The target is a DUF3846 domain-containing protein from Streptomyces.

Target (residues unprefixed): MRIMTVTPTDVVYEVHSADATSLTTLQAECGGPVEAISLTADRVMWVHEDGKSLGQPFNRRATAALKAAGRAFPGDWIAGTAVITGRKGPETTSLTDEQLARTYQDLAIR

Starting antibody Fv (heavy chain H: and light chain L:, each numbered sequentially): VH: QVQLTESGPGLVAPSQSLSITCTVSGFSLTEYGVHWVRQPPGKGLEWLVVIGSNGYKIYNSALKSRLSISKDNSKSQVFLKMNSLQTDDTAMYYCARDRWMYYWGQGTTLTVSS VL: DIELTQSPATLSVTPGDSVSLSCRASQSIDDDLHWYQQKSHESPRLLIKYATTLKSGIPSRFSGSGSGTDFTLSINSVETEDFGMYFCQQNDNNQVTFGGGTKLEIK

Predicted starting complex, target first:
Amino acid sequence: MRIMTVTPTDVVYEVHSADATSLTTLQAECGGPVEAISLTADRVMWVHEDGKSLGQPFNRRATAALKAAGRAFPGDWIAGTAVITGRKGPETTSLTDEQLARTYQDLAIR
Amino acid sequence: QVQLTESGPGLVAPSQSLSITCTVSGFSLTEYGVHWVRQPPGKGLEWLVVIGSNGYKIYNSALKSRLSISKDNSKSQVFLKMNSLQTDDTAMYYCARDRWMYYWGQGTTLTVSS
Amino acid sequence: DIELTQSPATLSVTPGDSVSLSCRASQSIDDDLHWYQQKSHESPRLLIKYATTLKSGIPSRFSGSGSGTDFTLSINSVETEDFGMYFCQQNDNNQVTFGGGTKLEIK
Repeated sequence: MRIMTVTPTDVVYEVHSADATSLTTLQAECGGPVEAISLTADRVMWVHEDGKSLGQPFNRRATAALKAAGRAFPGDWIAGTAVITGRKGPETTSLTDEQLARTYQDLAIR
Repeated sequence: QVQLTESGPGLVAPSQSLSITCTVSGFSLTEYGVHWVRQPPGKGLEWLVVIGSNGYKIYNSALKSRLSISKDNSKSQVFLKMNSLQTDDTAMYYCARDRWMYYWGQGTTLTVSS
Repeated sequence: DIELTQSPATLSVTPGDSVSLSCRASQSIDDDLHWYQQKSHESPRLLIKYATTLKSGIPSRFSGSGSGTDFTLSINSVETEDFGMYFCQQNDNNQVTFGGGTKLEIK
């Protein structure tokens, strides 16, 4: 199983483990209870559900991915660490090679 | 600790204007937007407006001519005004935090009656 | 504008029954559909976001399915605390729309 973590300090890395898509892993990566933001029909971004009010720092790469997906009102942004996974209906899935490549592309900013 | 609290006049005569306030705590209005949603007695939810963290505003297109929204970030308050009230504007008025309306106030009742 | 049509308007069941509530959009909204519960004399609360993703803390007997125009909220083995109103909601071009609601009531 593999997922991607993007930190507000511009660190992007993959997590590889048998339980990488588990809620326990998502919450550990994001630092608490998580909310989901659909990027596409088959990819989800996970973030802390109260990250802004907890004062978590601005995440520029995750915010760029949010805006590219068109999933926010104007002026919305991502606070704290974000995790990207695959999705199949209600199921959280491992990132495929294609999904991983698209995710690196979405996280690229100039 | 996130809280939203609505306050308003309770009773207003027809043709007058509504002014209600949402006071928030546990988050900043520079971080999250706020929605207004109303519910007539025994009926469903009707979205009215959102004001974004950066001050961007989107109105329900059917009500846009009668609505205005503003906020004071330093007072943690959002203000809704509605003109030309009619009896069918009688409802519970809620404010809720963007993004998916995770947090709602308890609502304030407006009655429009002679 | 996007209209959301919920059916049935009322659903009468006995605790322990499993039920499905329908929400239909007037045009495709992909997965941008969210479900709320409102119990009597309470504010609405979010149950499901993006058609299928359960909000943290919501019991697993709730589930969502669908995409495009046809969406379903399912409750497996209804409990007495589940009676109330259920609303679907969407955001399209920054217009927020609620469905008319489904009342889940005890038979």

All structures and shifts in binding described here are computed predictions, and none has been checked by experiment.

Q: H:Asn54, in CDR-H2, only grazes Pro74 and Gly75 in a target loop. What does H:N54D do?

A: It is predicted to destabilize the complex, and no reliable pose emerges. Such slight contact explains little, though a charge may be unwelcome beside this uncharged stretch. The starting design remains the template on which changes are made.

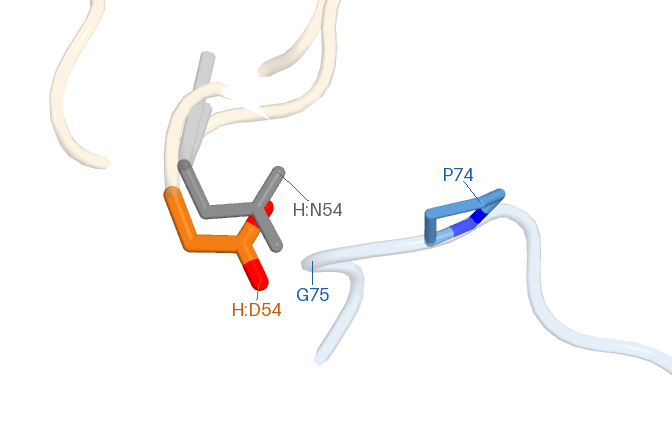
H:N54D near Pro74 and Gly75, with the old side chain gray, the new one orange and target residues blue. Only one of the repeated predictions is pictured each time, with dashes for its possible hydrogen bonds; some don't hold up in repeat predictions, and the text doesn't count them.

Q: L:Thr52, in CDR-L2, hydrogen-bonds to the Gly89 backbone and rests against Gly89 and Pro90. How does L:T52V fare?

A: Predicted binding is about the same, so the template stays. Valine loses the hydrogen bond but packs against Arg87, Gly89 and Pro90, which may compensate.

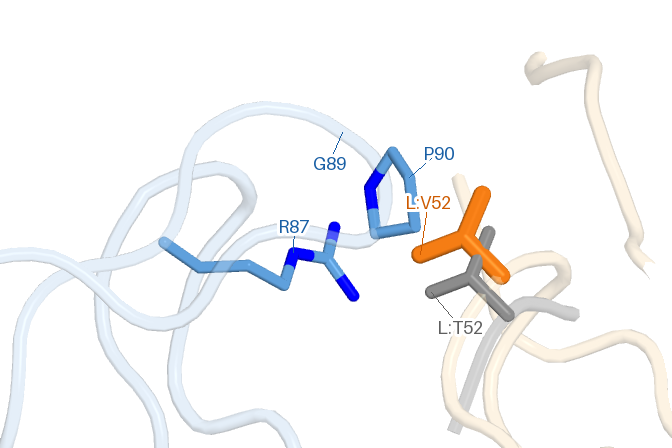
L:T52V beside Arg87, Gly89 and Pro90.

Q: In CDR-H3, H:Arg99 forms salt bridges with Glu35 and Asp76 despite the nearby positive Lys52, while H:Trp100 lies against Glu35 and Ile37. What follows from H:R99T/H:W100Y?

A: The pair underperforms in silico and cannot be placed with confidence. Threonine cannot form salt bridges and tyrosine offers a smaller ring, so either could be responsible.

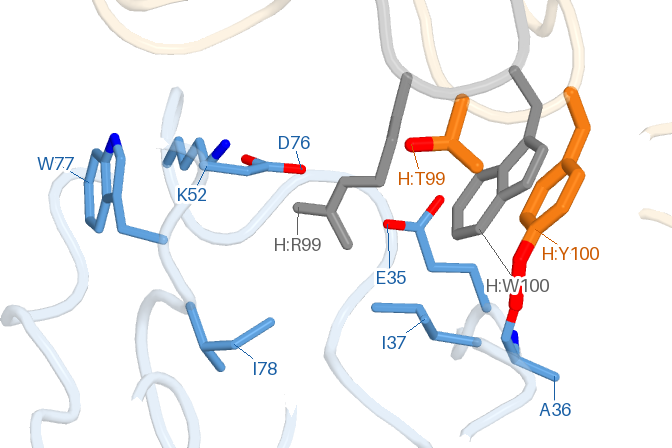
H:R99T/H:W100Y with Glu35, Ile37, Lys52 and Asp76.

Q: In the same loop, H:Asp98 brushes Phe73, and H:Tyr102 hydrogen-bonds to Glu35 and contacts Glu49. What about H:D98E/H:Y102F?

A: This variant is predicted to bind worse, with its pose uncertain. Phenylalanine lacks the hydroxyl suited to an acidic neighbor, but the longer glutamate could also disturb the loop.

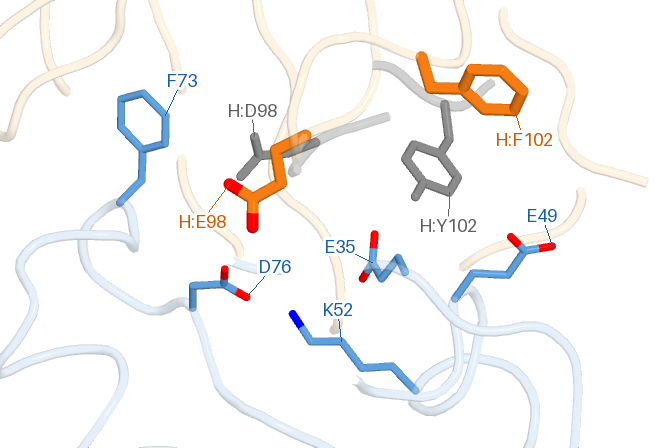
H:D98E/H:Y102F with Glu35, Glu49 and Phe73.

Q: L:Asp31, in CDR-L1, hydrogen-bonds to Ser38 and pairs with Arg71 and Arg87, while H:Asn54 sits lightly by Pro74 and Gly75. How does H:N54Q/L:D31R compare?

A: It is predicted to destabilize the complex and yields no dependable structure. Replacing an acid with arginine beside two target arginines probably causes repulsion, although the glutamine may contribute.

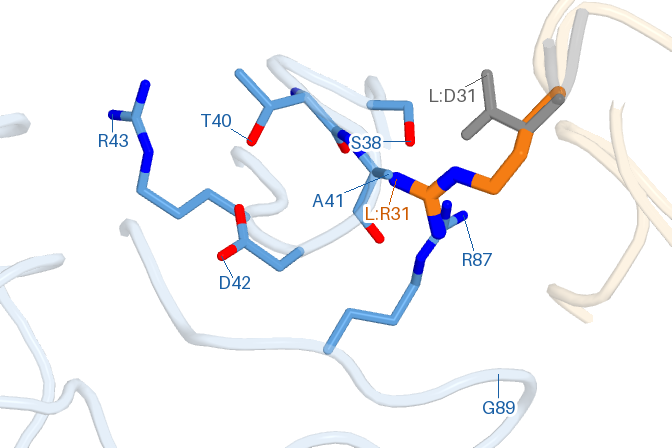
L:D31R near Ser38, Thr40 and Arg87.

Q: L:Tyr50, in CDR-L2, covers the target strand from Ala36 to Ser38 and makes a backbone hydrogen bond with Arg87. What does L:Y50R do?

A: Arginine underperforms in silico, leaving the binding mode unresolved. The aromatic ring likely fits this strand better than a flexible chain that brings positive charge near Arg87.

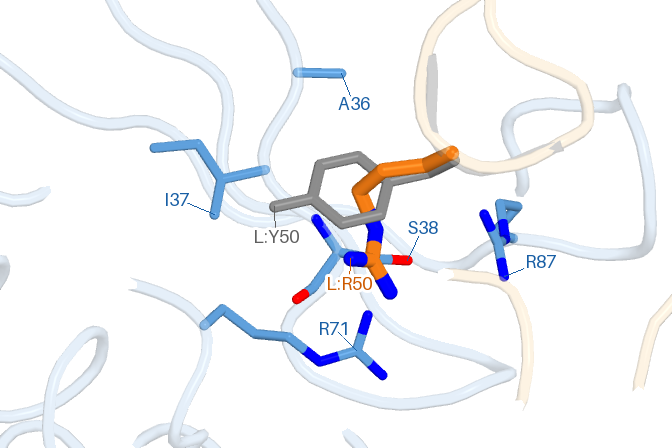
L:Y50R with Ala36, Ile37, Ser38, Arg71 and Arg87.

Q: Neither L:Asp30 nor L:Asp32, both in CDR-L1, keeps a steady contact with the target. What comes of L:D30E/L:D32L?

A: The pair is predicted to stabilize the complex and becomes the template. L:Glu30 forms a salt bridge with Arg71 and L:Leu32 packs against the same residue, while H:Tyr32 loses its packing on Ser53. Extra reach and a nonpolar surface plausibly suit arginine's charged tip and hydrocarbon stem, but the credit cannot be divided.

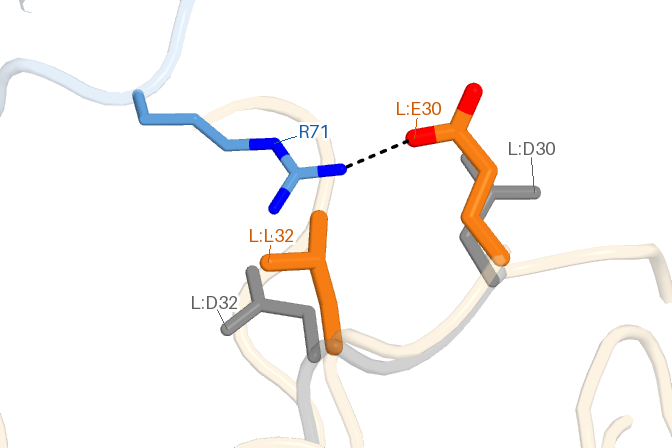
L:D30E/L:D32L beside Arg71.

Q: H:Phe27, in CDR-H1, skims Ser53, and L:Tyr50 lies on Ile37 and Ser38 with its backbone bond to Arg87. How does H:F27Y/L:Y50S perform?

A: It is predicted to bind far worse, and no trustworthy pose is found. As with arginine at L:50, losing the ring is a likely cause, though the heavy-chain change is not tested separately.

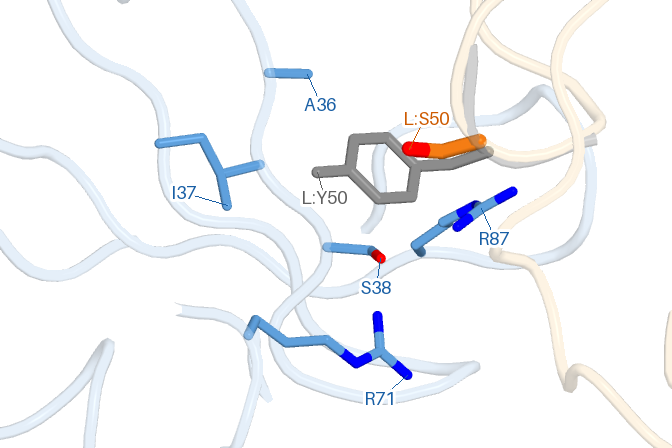
L:Y50S with Ala36, Ile37, Ser38 and Arg87.

Q: H:Tyr32, in CDR-H1, leans on Lys52 in a target helix, and L:Asp31 engages Ser38, Arg71 and Arg87. What is the effect of H:Y32E/L:D31E?

A: The variant underperforms by a wide margin in silico, without a settled pose. Charge alone would seem to suit both sites, so the lost ring, the longer acid at L:31, or both may spoil the fit.

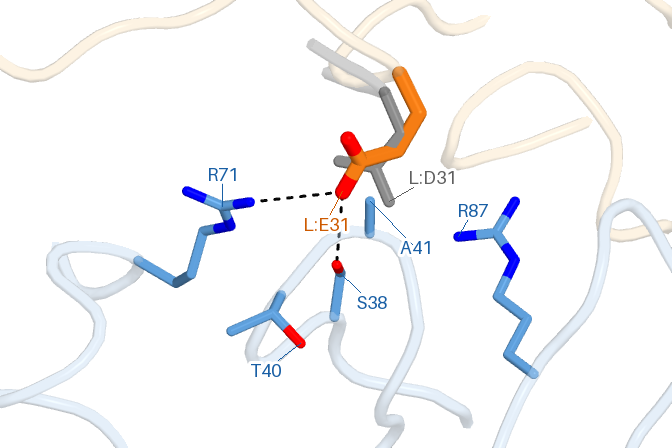
L:D31E with Ser38, Arg71 and Arg87.

Q: Besides bridging Glu35 and Asp76, H:Arg99 now contacts Ile37 and hydrogen-bonds to the Trp77 backbone. What happens with H:R99Y?

A: Tyrosine is predicted to destabilize the complex greatly, and its placement is unclear. Like the earlier threonine, it is neutral, which suggests that the two acids need a positive partner.

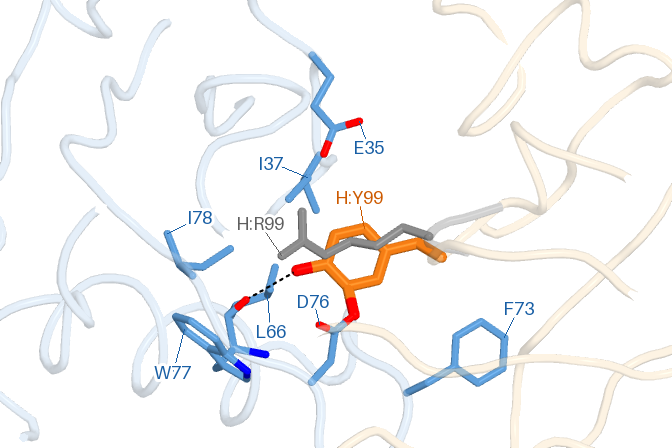
H:R99Y among Glu35, Ile37, Asp76 and Trp77.

Q: H:Asn54 lightly touches Pro74 and Gly75, and L:Glu30 pairs with Arg71. How does H:N54F/L:E30D fare?

A: It is predicted to bind much worse and gives no convincing pose. The shorter aspartate had no steady contact in the starting design and probably gives up the salt bridge, while phenylalanine may fit poorly against the target loop.

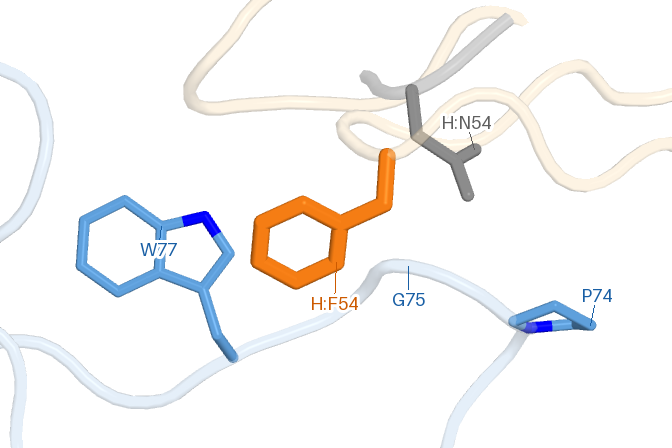
H:N54F near Pro74, Gly75 and Trp77.

Q: In CDR-H2, H:Ile58 packs against Phe73 and Pro74, close to where H:Asn54 grazes the loop. What about H:N54R/H:I58V?

A: In silico it underperforms badly, with no credible arrangement. Valine may weaken the nonpolar packing. Acidic, polar, aromatic and basic replacements of H:Asn54 have also all appeared in poorer variants, hinting that asparagine supports its own loop's shape, though only aspartate was tested alone.

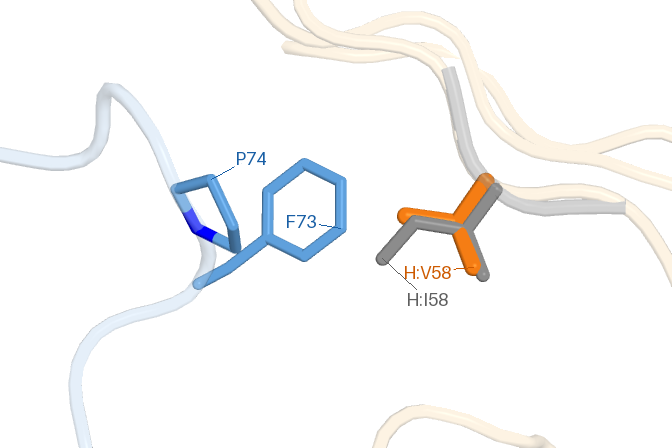
H:I58V beside Phe73 and Pro74.

Q: L:Asn94, in CDR-L3, makes only glancing contact with Phe73 and Pro74. What does L:N94F do?

A: This step is predicted to stabilize the complex greatly and supplies the new template. The ring packs along Arg71, Ala72, Phe73 and Pro74, probably burying nonpolar surface that asparagine left exposed. The gain comes despite losing the H:Gly26 backbone bond to Ser53 and the H:Arg97 salt bridge with Asp50.

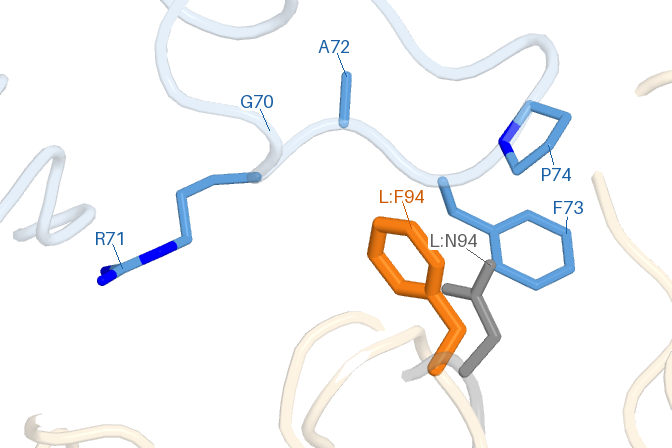
L:N94F with Arg71, Ala72, Phe73 and Pro74.

Q: L:Asn91, also in CDR-L3, has no steady target contact in this template. How does L:N91D compare?

A: Aspartate is predicted to bind far worse. It packs against Phe73 and H:Ile58 gains contact with Pro74, but H:Tyr56 loses its packing on Phe73 and L:Phe94 on Arg71. Burying a charge against an aromatic ring is likely costly and may unsettle its neighbors.

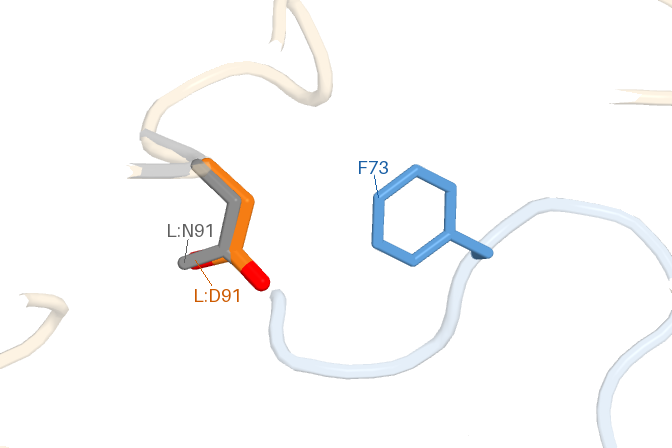
L:N91D beside Phe73.

Q: L:Leu32 rests against Arg71, while L:Tyr50 covers Ile37 and Ser38 and keeps its backbone bond to Arg87. What follows from L:L32I/L:Y50R?

A: The pair is predicted to destabilize the complex severely, and its pose is undetermined. L:Y50R already underperformed alone, so it is the likelier cause, and isoleucine's effect is unknown.

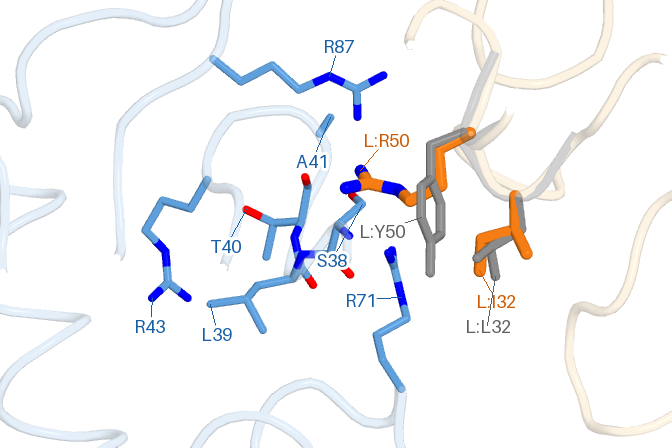
L:L32I/L:Y50R with Ser38, Arg71 and Arg87.

Q: H:Glu31, in CDR-H1, makes a backbone hydrogen bond with Lys52 and packs on Lys52 and Trp77. L:Gln95, in CDR-L3, has no lasting target contact. How does H:E31S/L:Q95R perform?

A: It outperforms the template in silico and replaces it. H:Ser31 keeps the same contacts and L:Arg95 adds no steady one, so the contacts do not explain the gain, and neither change can claim it alone.

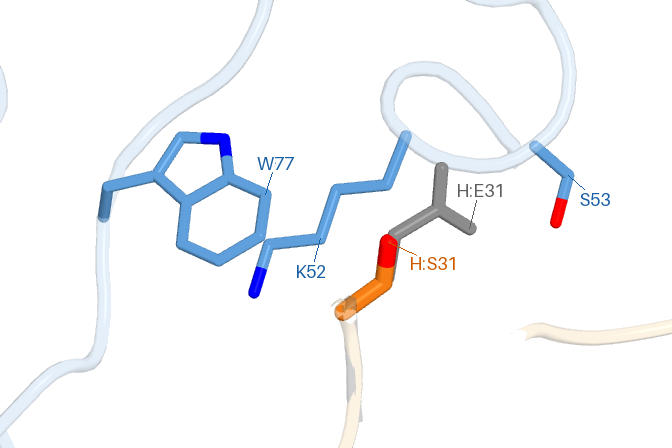
H:E31S with Lys52, Ser53 and Trp77.

The best design carries H:E31S/L:D30E/L:D32L/L:N94F/L:Q95R. It is predicted to bind far better than the starting design, and its interface is modelled with confidence.

Final sequence: VH: QVQLTESGPGLVAPSQSLSITCTVSGFSLTSYGVHWVRQPPGKGLEWLVVIGSNGYKIYNSALKSRLSISKDNSKSQVFLKMNSLQTDDTAMYYCARDRWMYYWGQGTTLTVSS VL: DIELTQSPATLSVTPGDSVSLSCRASQSIEDLLHWYQQKSHESPRLLIKYATTLKSGIPSRFSGSGSGTDFTLSINSVETEDFGMYFCQQNDNFRVTFGGGTKLEIK

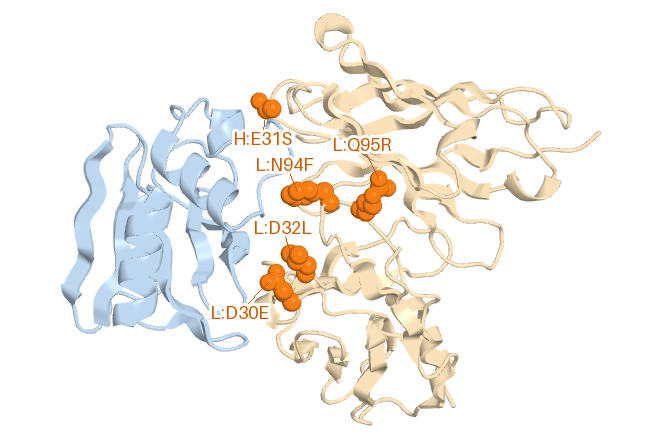
The final complex, with the target pale blue, the binder pale orange and side chains that differ from the start shown as orange spheres.

The predictions favor aromatic and nonpolar cover for the target loop from Arg71 to Pro74. Phenylalanine at L:94 gives the clearest single gain, joining H:Val50, H:Tyr56 and H:Ile58 around Phe73. They also favor complementary charges: arginine at H:99 for Glu35 and Asp76, aspartate at L:31 for Arg71 and Arg87, and glutamate at L:30 together with leucine at L:32 for Arg71. The strand around Ile37 is covered by the rings of L:Tyr50 and H:Trp100, and Lys52 is held by H:Ser31 and H:Tyr32. L:52 accepts either threonine or valine.

The computed results argue against an acid at L:91 beside Phe73, removing the charge at H:99, giving up the ring at L:50, and replacing H:Asn54 despite its modest contact. With less certainty, because those changes came paired with others, they also discourage reversing or lengthening the acid at L:31.